Researcher: The target is a pentapeptide repeat-containing protein from Anaerotruncus colihominis.

Target sequence: MNILDILDKHAAWLRGEPEGVKADLTGANLTGADLTGANLSGANLSKANLSGANLSGANLSGANLSKANLSGANLTGAHLSKADLSKADLSEANLSWA

Starting minibinder: DEPYPYVLRIYDAEDGSVLAVARLSRKRARRNRASLARSSSGERSAVADELARDPNAVAVFQSDDKVFVIYRR

Here is the predicted structure of the unmutated complex.
Amino acid sequence: MNILDILDKHAAWLRGEPEGVKADLTGANLTGADLTGANLSGANLSKANLSGANLSGANLSGANLSKANLSGANLTGAHLSKADLSKADLSEANLSWA
Amino acid sequence: DEPYPYVLRIYDAEDGSVLAVARLSRKRARRNRASLARSSSGERSAVADELARDPNAVAVFQSDDKVFVIYRR
């Protein structure tokens, strides 16, 4: 999986560009991924494995994180307004403002 | 000896439904509590006020549309 390509297309989608593709990371294995500052606003991350991922400063506003594994993830500085955290596992996650 | 003596519950600030549950070590609970206290302020919802009256809740924070409550197990 090429996460940088997915994020580039997602950014284009957020800008309304014709080549934009909304990020669909449903069930993706993102264990330990470096997603610092990533713009994942509105992205589909349901059931994704984000255990130990670095999401510091990431924009997750409105993202679907239902049933995601966020155990041990770094969420400091992350924007979670309107994110769907239903049934997500946040055990040991590093939280700030959230 | 309990490695995760704390529970975090996240509630919808509007309707009070439980959105997520997490287990926390003592160290993680202490750091999250400090971090959440710094980033949450201002007016609480009725949900947050009711949850703050729970004698088992060691800390209650509201951030936008979510209420975060830390409990000792």
């Amino acid at each position: 999986m090429n996460i940088l390509d997915i994020l580039d297309k997602h950014a284009a989608w957020l800008r309304g560009e014709p080549e934009g593709v909304k990020a669909d990371l449903t069930g993706a294995n993102l264990t330990g991924a470096d997603l610092t500052g990533a713009n994942l606003s509105g992205a589909n991350l349901s059931k994704a494995n984000l255990s130990g991922a670095n999401l510091s400063g990431a924009n997750l506003s409105g993202a679907n994180l239902s049933k995601a594994n966020l155990s041990g993830a770094n969420l400091t500085g992350a924007h979670l307004s309107k994110a769907d955290l239903s049934k997500a596992d946040l055990s040991e996650a590093n939280l700030s403002w959230a | 000896d309990e490695p995760y003596p704390y529970v975090l519950r996240i509630y919808d600030a509007e309707d009070g439904s439980v959105l997520a549950v997490a287990r926390l070590s003592r160290k993680r609970a202490r750091r999250n509590r400090a971090s959440l206290a710094r980033s949450s302020s201002g007016e609480r919802s009725a949900v947050a006020d009711e949850l703050a009256r729970d004698p088992n809740a060691v800390a209650v924070f509201q951030s936008d549309d979510k209420v975060f409550v830390i409990y000792r197990r």

Modeller: Every structure and binding outcome here comes from prediction, and none from measurement.

Researcher: Should I expect Ser39Ala in the binder to boost binding?

Modeller: No, expect no real change. Ser39, in the binder's first helix, rests against target Trp97 and hydrogen-bonds to its backbone. Alanine keeps the packing and gives up the bond, which suggests the hydroxyl is dispensable. The starting design remains our template.

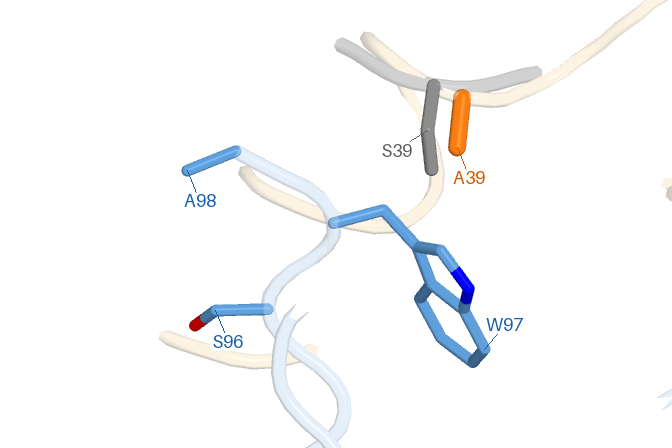
Ser39Ala near target Ser96, Trp97 and Ala98, with the old side chain gray, the new one orange and target residues blue. Dashes in these pictures mark polar contacts in a single prediction; the discussion ignores those that don't recur across predictions.

Researcher: After Leu8Phe/Lys66Glu, does the binder bind more or less avidly?

Modeller: Less avidly, by prediction, so the template stays. Binder Leu8, in the first strand, only grazes target Leu95, while Lys66, in the fourth, lies against target Leu85 and bonds to the backbone of Leu80 and Ala83. The candidate has no reliable docked position. Glutamate cannot donate hydrogen bonds as lysine does, but the bulkier phenylalanine may also contribute.

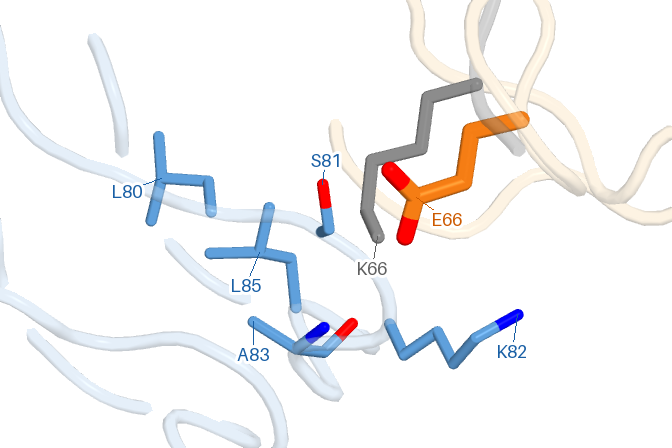
Lys66Glu beside target Leu80, Ala83 and Leu85.

Researcher: Should I prioritize Ser25Tyr/Ser39Gln when choosing which binders to make?

Modeller: No, deprioritize it; predicted binding falls. In the template, loop residue Ser25 bonds to target Glu92 through both backbone and side chain, and Ser39 meets target Trp97. With both enlarged, the binder's placement becomes uncertain. Crowding at either site is plausible.

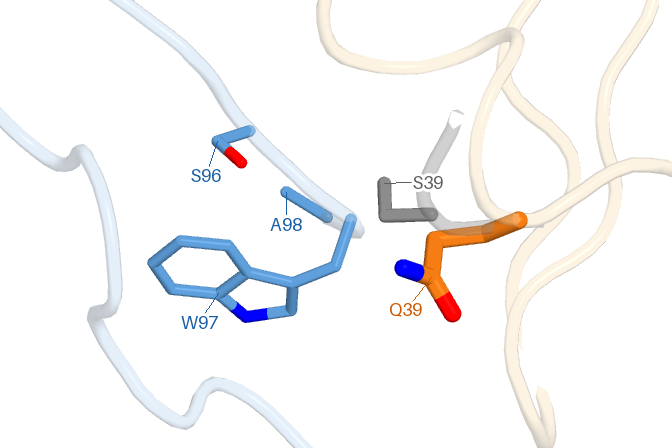
Ser39Gln, overlaid on the template's pose, near target Ser96, Trp97 and Ala98.

Researcher: Should I expect a boost from Ser35Gly?

Modeller: Yes, a boost is predicted, and this becomes the template. Ser35, in the binder's first helix, bonds to the backbone of target Leu95 and sits against Ser96. Glycine only brushes target Ser96 and Trp97, so the contacts don't explain the gain. Perhaps removing the side chain lets the helix settle more comfortably.

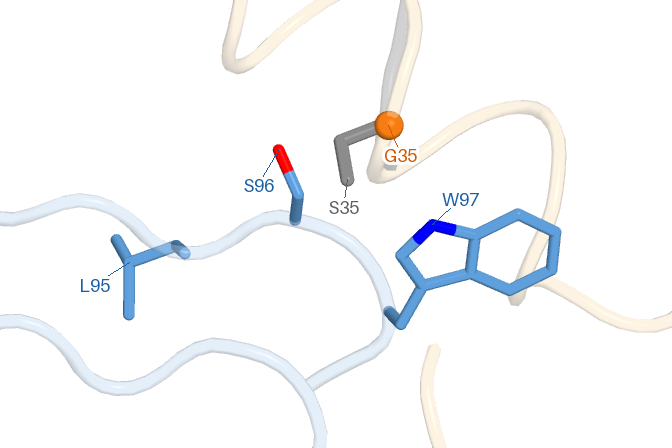
Ser35Gly beside target Leu95, Ser96 and Trp97.

Researcher: Does Arg23Lys make binding more or less avid?

Modeller: Apparently neither; computed binding looks unchanged, and the template keeps arginine. This position in the binder's second strand bonds to target Ser91 and Glu92 through its backbone, which either positively charged residue supplies.

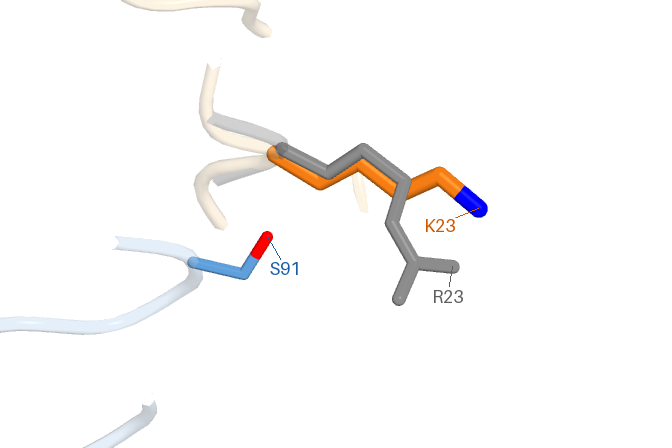
Arg23Lys next to target Ser91.

Researcher: Does Arg31Glu/Ser39Ala/Ser40Ala deserve priority?

Modeller: Yes, predicted binding rises, and all three substitutions enter the template. In the binder's first helix, Arg31 hardly reaches target Ser96, whereas Glu31 bonds to it through its own backbone. Ala39 preserves the packing against target Trp97, and loop position 40 has no lasting target contact either way. Binder Ala22 also loses its contact with target Ser91. No single substitution can take the credit, though Ser39Ala alone is neutral in the starting design.

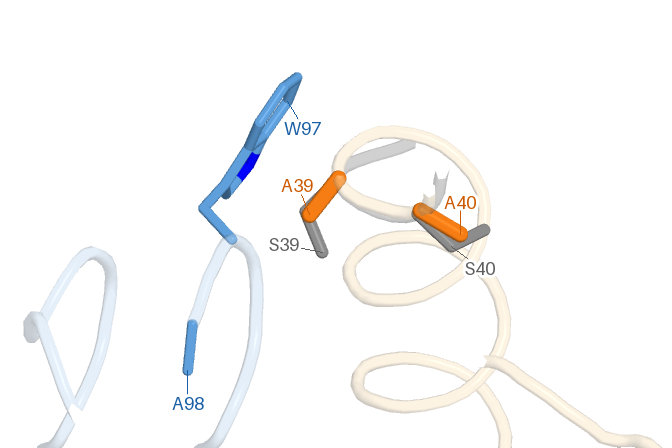
Ser39Ala/Ser40Ala with target Trp97 and Ala98.

Researcher: Is Leu19Trp likely to boost binding?

Modeller: No, expect a decline, so leucine stays. Both residues make a main-chain hydrogen bond from the binder's second strand to target Lys87. Tryptophan adds packing against target Ala83, Asp84 and Leu85, so the contacts alone don't account for the loss. Fitting the large ring may cost more than its extra surface returns.

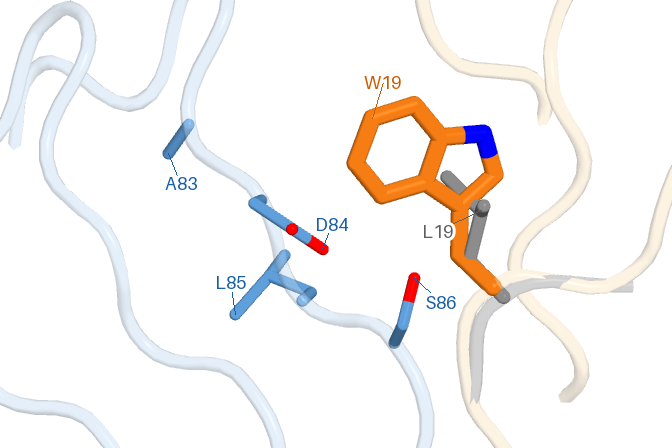
Leu19Trp alongside target Ala83, Asp84, Leu85 and Ser86.

Researcher: After Ala22Gly/Arg23Lys, is the target held more or less avidly?

Modeller: More avidly, the prediction says, and this is the new template. Binder Ala22 packs against target Leu90, while glycine just skims Asp89, Leu90 and Ser91. Lys23 retains the backbone bonds to target Ser91 and Glu92. The gains lie nearby: binder Ile10 now meets target Leu90, binder Ala20 meets target Leu85, and binder Val21 pairs its backbone with that of target Leu90. Since Arg23Lys alone is neutral in an earlier template, I infer that losing the methyl group lets the second strand lie closer.

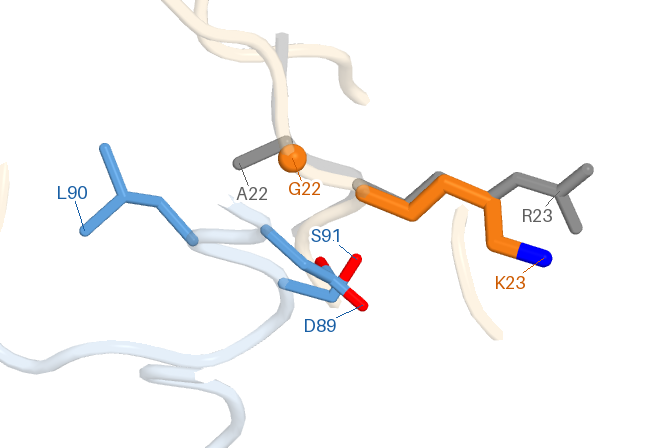
Ala22Gly/Arg23Lys facing target Asp89, Leu90 and Ser91.

Researcher: Should I prioritize Ala20Leu/Val21Met?

Modeller: No, keep the template; predicted binding falls sharply. Binder Ala20 nestles against target Leu85 and Ala88, and leucine reaches Leu90 as well. However, Met21 loses valine's backbone bond to target Leu90, leaving only glancing contacts, and binder Ile10 loses its packing there. The added bulk may push the second strand away, though either substitution could be responsible.

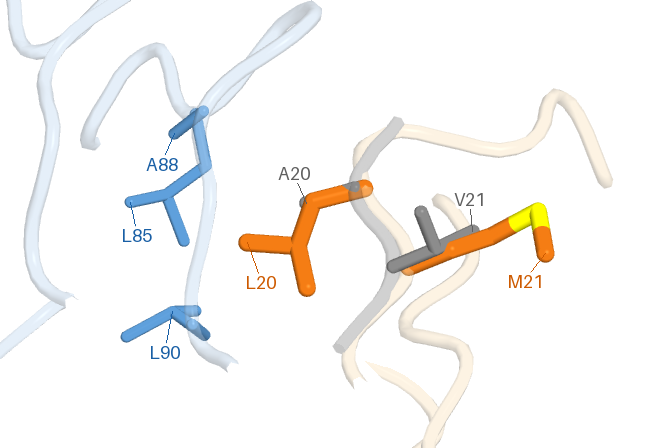
Ala20Leu/Val21Met with target Leu85, Ala88 and Leu90.

Researcher: Should I expect Gly22Trp/Ser25Tyr to improve binding?

Modeller: No, expect a large decline; neither is kept. The template's Gly22 lies lightly along target Asp89 to Ser91, and its Ser25 bonds to target Glu92. The candidate cannot be placed with confidence. Aromatic rings may obstruct the strand's approach, and Ser25Tyr also appears in an earlier weaker candidate, but neither substitution is isolated.

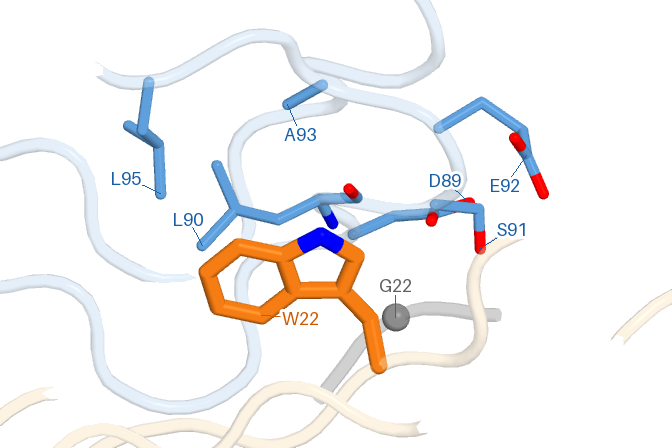
Gly22Trp amid target Asp89 to Ala93 and Leu95.

Researcher: With Ile10Glu/Glu31Met, is binding more or less avid?

Modeller: Far less avid, as modelled, so the template stands. Its first-strand Ile10 presses on target Leu90, and its Glu31 backbone bonds to target Ser96. No dependable complex emerges for the candidate. Putting a charge against leucine is a likely penalty, although the helix substitution may matter too.

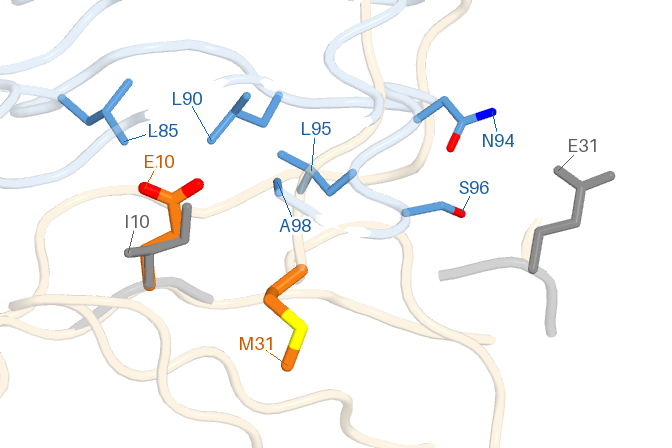
Ile10Glu/Glu31Met, overlaid on the template's pose, with target Leu85, Leu90, Leu95 and Ser96.

Researcher: Is there reason to prioritize Lys23Arg/Ala39Ser?

Modeller: No particular reason; predicted binding is about the same, and the template is unchanged. Both restore starting residues. Arg23 keeps the backbone bonds to target Ser91 and Glu92. Ser39 still rests on target Trp97 and adds a bond to the backbone of Ala98, while binder Asn32 stops packing against target Leu95. Both positions seem tolerant of these conservative swaps.

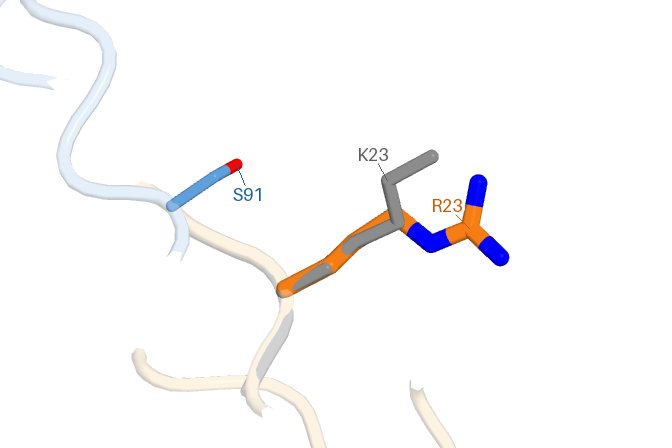
Lys23Arg next to target Ser91.

Researcher: Would Ala20Leu/Val21Met/Gly22Val boost binding?

Modeller: No, expect a steep decline, and none carries forward. In the template, this stretch of the second strand fits against target Leu85 and Ala88 and pairs with the backbone of Leu90. Enlarging all three residues leaves the binding arrangement unresolved. Ala20Leu/Val21Met is already very damaging, so this says little about Val22 itself.

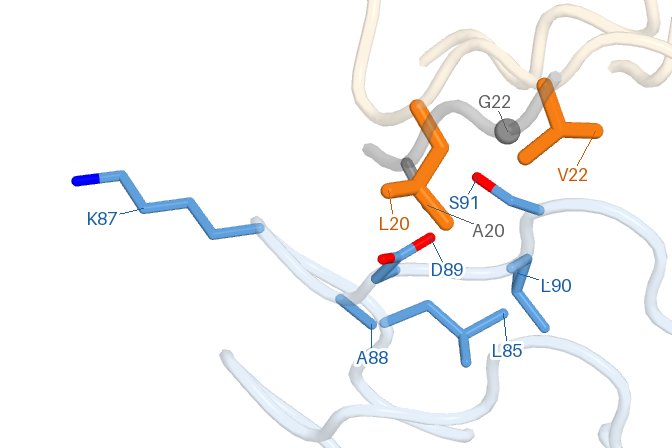
Ala20Leu/Gly22Val near target Leu85, Ala88, Leu90 and Ser91.

Researcher: After Gly35Ala, does the binder hold on more or less avidly?

Modeller: Less avidly, by prediction, so glycine stays. In the current template, Gly35 makes a main-chain hydrogen bond with target Trp97. Alanine trades that for packing against target Ser96, and contact with target Trp97 shifts from binder Arg38 to Leu36. Both serine and alanine fare worse than glycine here, suggesting that even a small side chain disturbs how the helix sits.

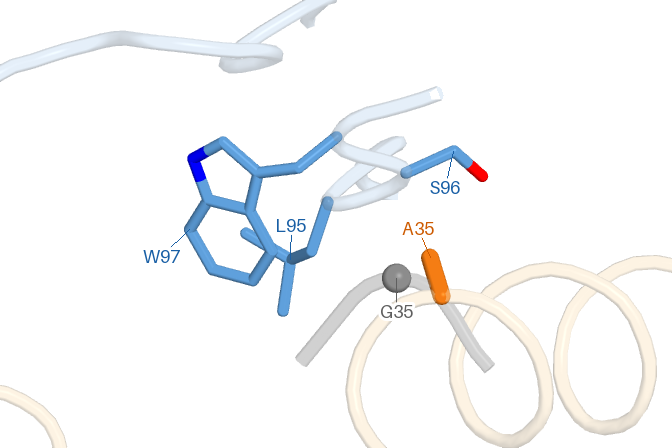
Gly35Ala beside target Leu95, Ser96 and Trp97.

Researcher: Should Val21Glu/Gly22Ala be high on my list?

Modeller: No, set it aside; computed binding drops greatly. The template's Val21 pairs with the backbone of target Leu90, with Gly22 lightly touching alongside, but the candidate has no trustworthy placement. Restoring the methyl group may undo the strand's close fit, and glutamate may be repelled by target Asp89. These effects cannot be separated here.

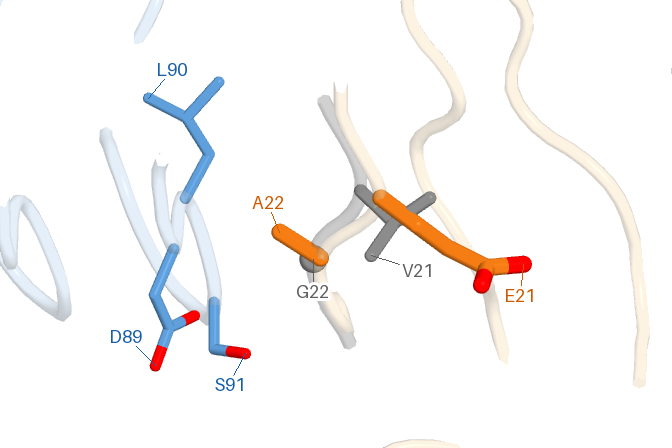
Val21Glu/Gly22Ala, overlaid on the template's pose, with target Asp89, Leu90 and Ser91.

Researcher: Should I expect Leu36Arg/Asp65Glu to strengthen binding?

Modeller: No, expect little change, and the template stays. In the binder's helix, Leu36 packs against target Leu95, whereas arginine bonds to the backbone of Leu95 and Ala98. Meanwhile, binder Asn32 loses its packing against target Leu95 and binder Gly35 its bond to target Trp97, so gains and losses may cancel. At binder loop position 65, either acidic residue bonds to the backbone of target Lys82.

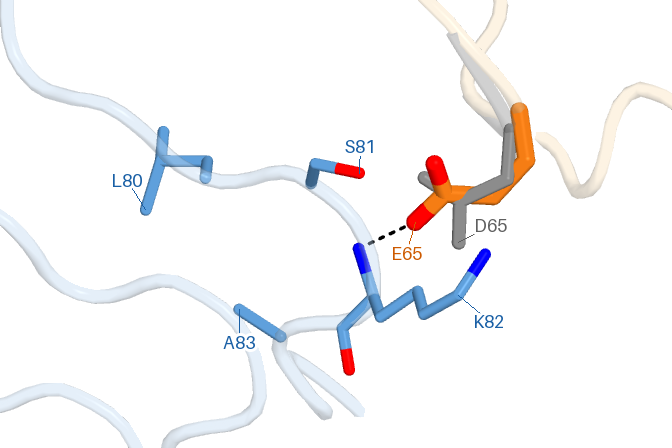
Asp65Glu near target Leu80, Ser81, Lys82 and Ala83.

Researcher: Does Val18Leu/Ser63Ile bind more or less avidly?

Modeller: More avidly, according to the prediction, and it becomes the template. Binder loop position 18 has no persistent target contact before or after, and third-strand position 63 gives up a faint touch on target Ala98. Binder Arg38 gains a bond to the backbone of target Trp97. Against that, binder Arg28 stops packing against target Ala93, and binder Glu31 and Gly35 lose their bonds to target Ser96 and Trp97. These contacts leave the gain unexplained; better packing within the binder is one possibility.

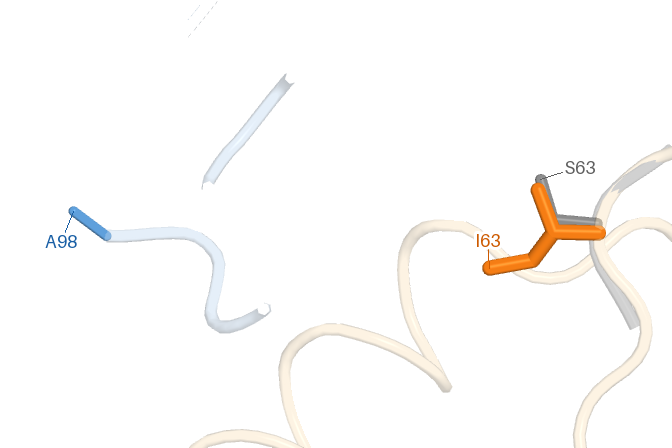
Ser63Ile with target Ala98.

Researcher: Should I prioritize Gly22Lys?

Modeller: No, predicted binding falls a long way, so glycine remains. Binder Gly22 only skims target Asp89, Leu90 and Ser91, yet with lysine there is no convincing docked arrangement. This substitution stands alone, so the loss belongs to position 22. Its sparse contacts probably mark a tight spot with little room for a side chain.

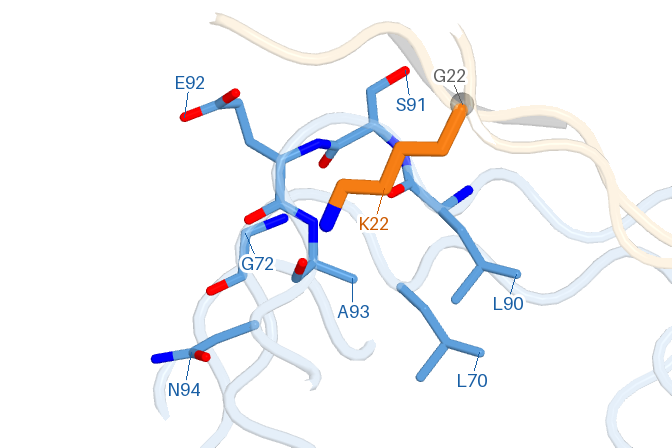
Gly22Lys, overlaid on the template's pose, near target Leu70, Gly72 and Leu90 to Asn94.

Researcher: Can I expect a boost from Asp64Glu/Asp65Ala?

Modeller: No, expect a decline; the template keeps both loop aspartates. Glu64 maintains the packing against target Ser81, but Ala65 cannot make aspartate's bond to the backbone of target Lys82. Binder Phe68 also loses contact with target Leu95. The missing bond is a plausible cause, since the neutral candidate with Glu65 retains it, but Asp64Glu may contribute.

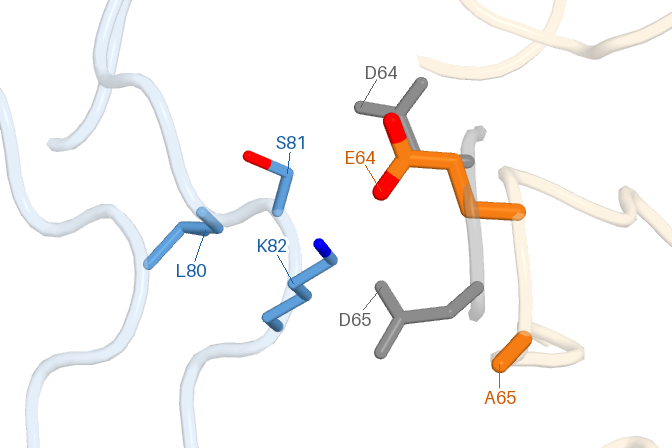
Asp64Glu/Asp65Ala beside target Leu80, Ser81 and Lys82.

Researcher: Which design is best overall?

Modeller: The template carrying Val18Leu/Ala22Gly/Arg23Lys/Arg31Glu/Ser35Gly/Ser39Ala/Ser40Ala/Ser63Ile. It is predicted to bind far better than the starting design, and its interface is modelled with confidence.

Final sequence: DEPYPYVLRIYDAEDGSLLAVGKLSRKRARENRAGLARAASGERSAVADELARDPNAVAVFQIDDKVFVIYRR

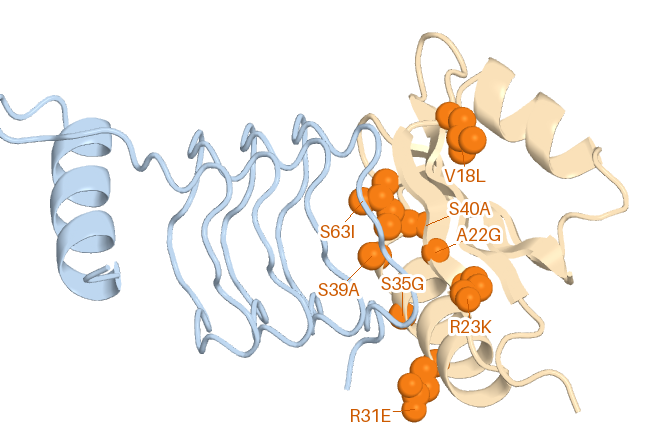
The whole final complex, with the target pale blue, the binder pale orange and side chains that differ from the start as orange spheres.

Researcher: What does this target want from a binder?

Modeller: The predictions favor a close fit along the target's loop residues Leu80 to Trp97, with much of the hydrogen bonding directed at their backbone. The binder's second strand pairs Leu19, Val21 and Lys23 with target Lys87, Leu90 and Glu92. It does best with glycine at 22 and the compact pair Ala20 and Val21, while position 23 accepts lysine or arginine. Hydrophobic side chains cover the target's leucines: binder Ala20 on Leu85, Ile10 on Leu90, and Leu36 and Phe68 on Leu95, although a candidate with arginine at 36 holds level.

In the binder's helix, the predictions favor glycine at 35 and a small residue, alanine or serine, at 39 against target Trp97. Polar side chains complete the interface. Binder Ser25 and Arg28 bond to target Glu92, binder Asn32 and Arg38 to the target backbone from Ala93 to Trp97, and binder Asp65 and Lys66 to the target backbone from Leu80 to Ala83.

The predictions disfavor added bulk across binder positions 19 to 22, and even a small side chain at 35. With less certainty, because those substitutions come in combinations, they also disfavor glutamate at 10, 21 or 66, tyrosine at 25 and alanine at 65. They tend to favor leaving room for the backbones to meet over adding side-chain contact.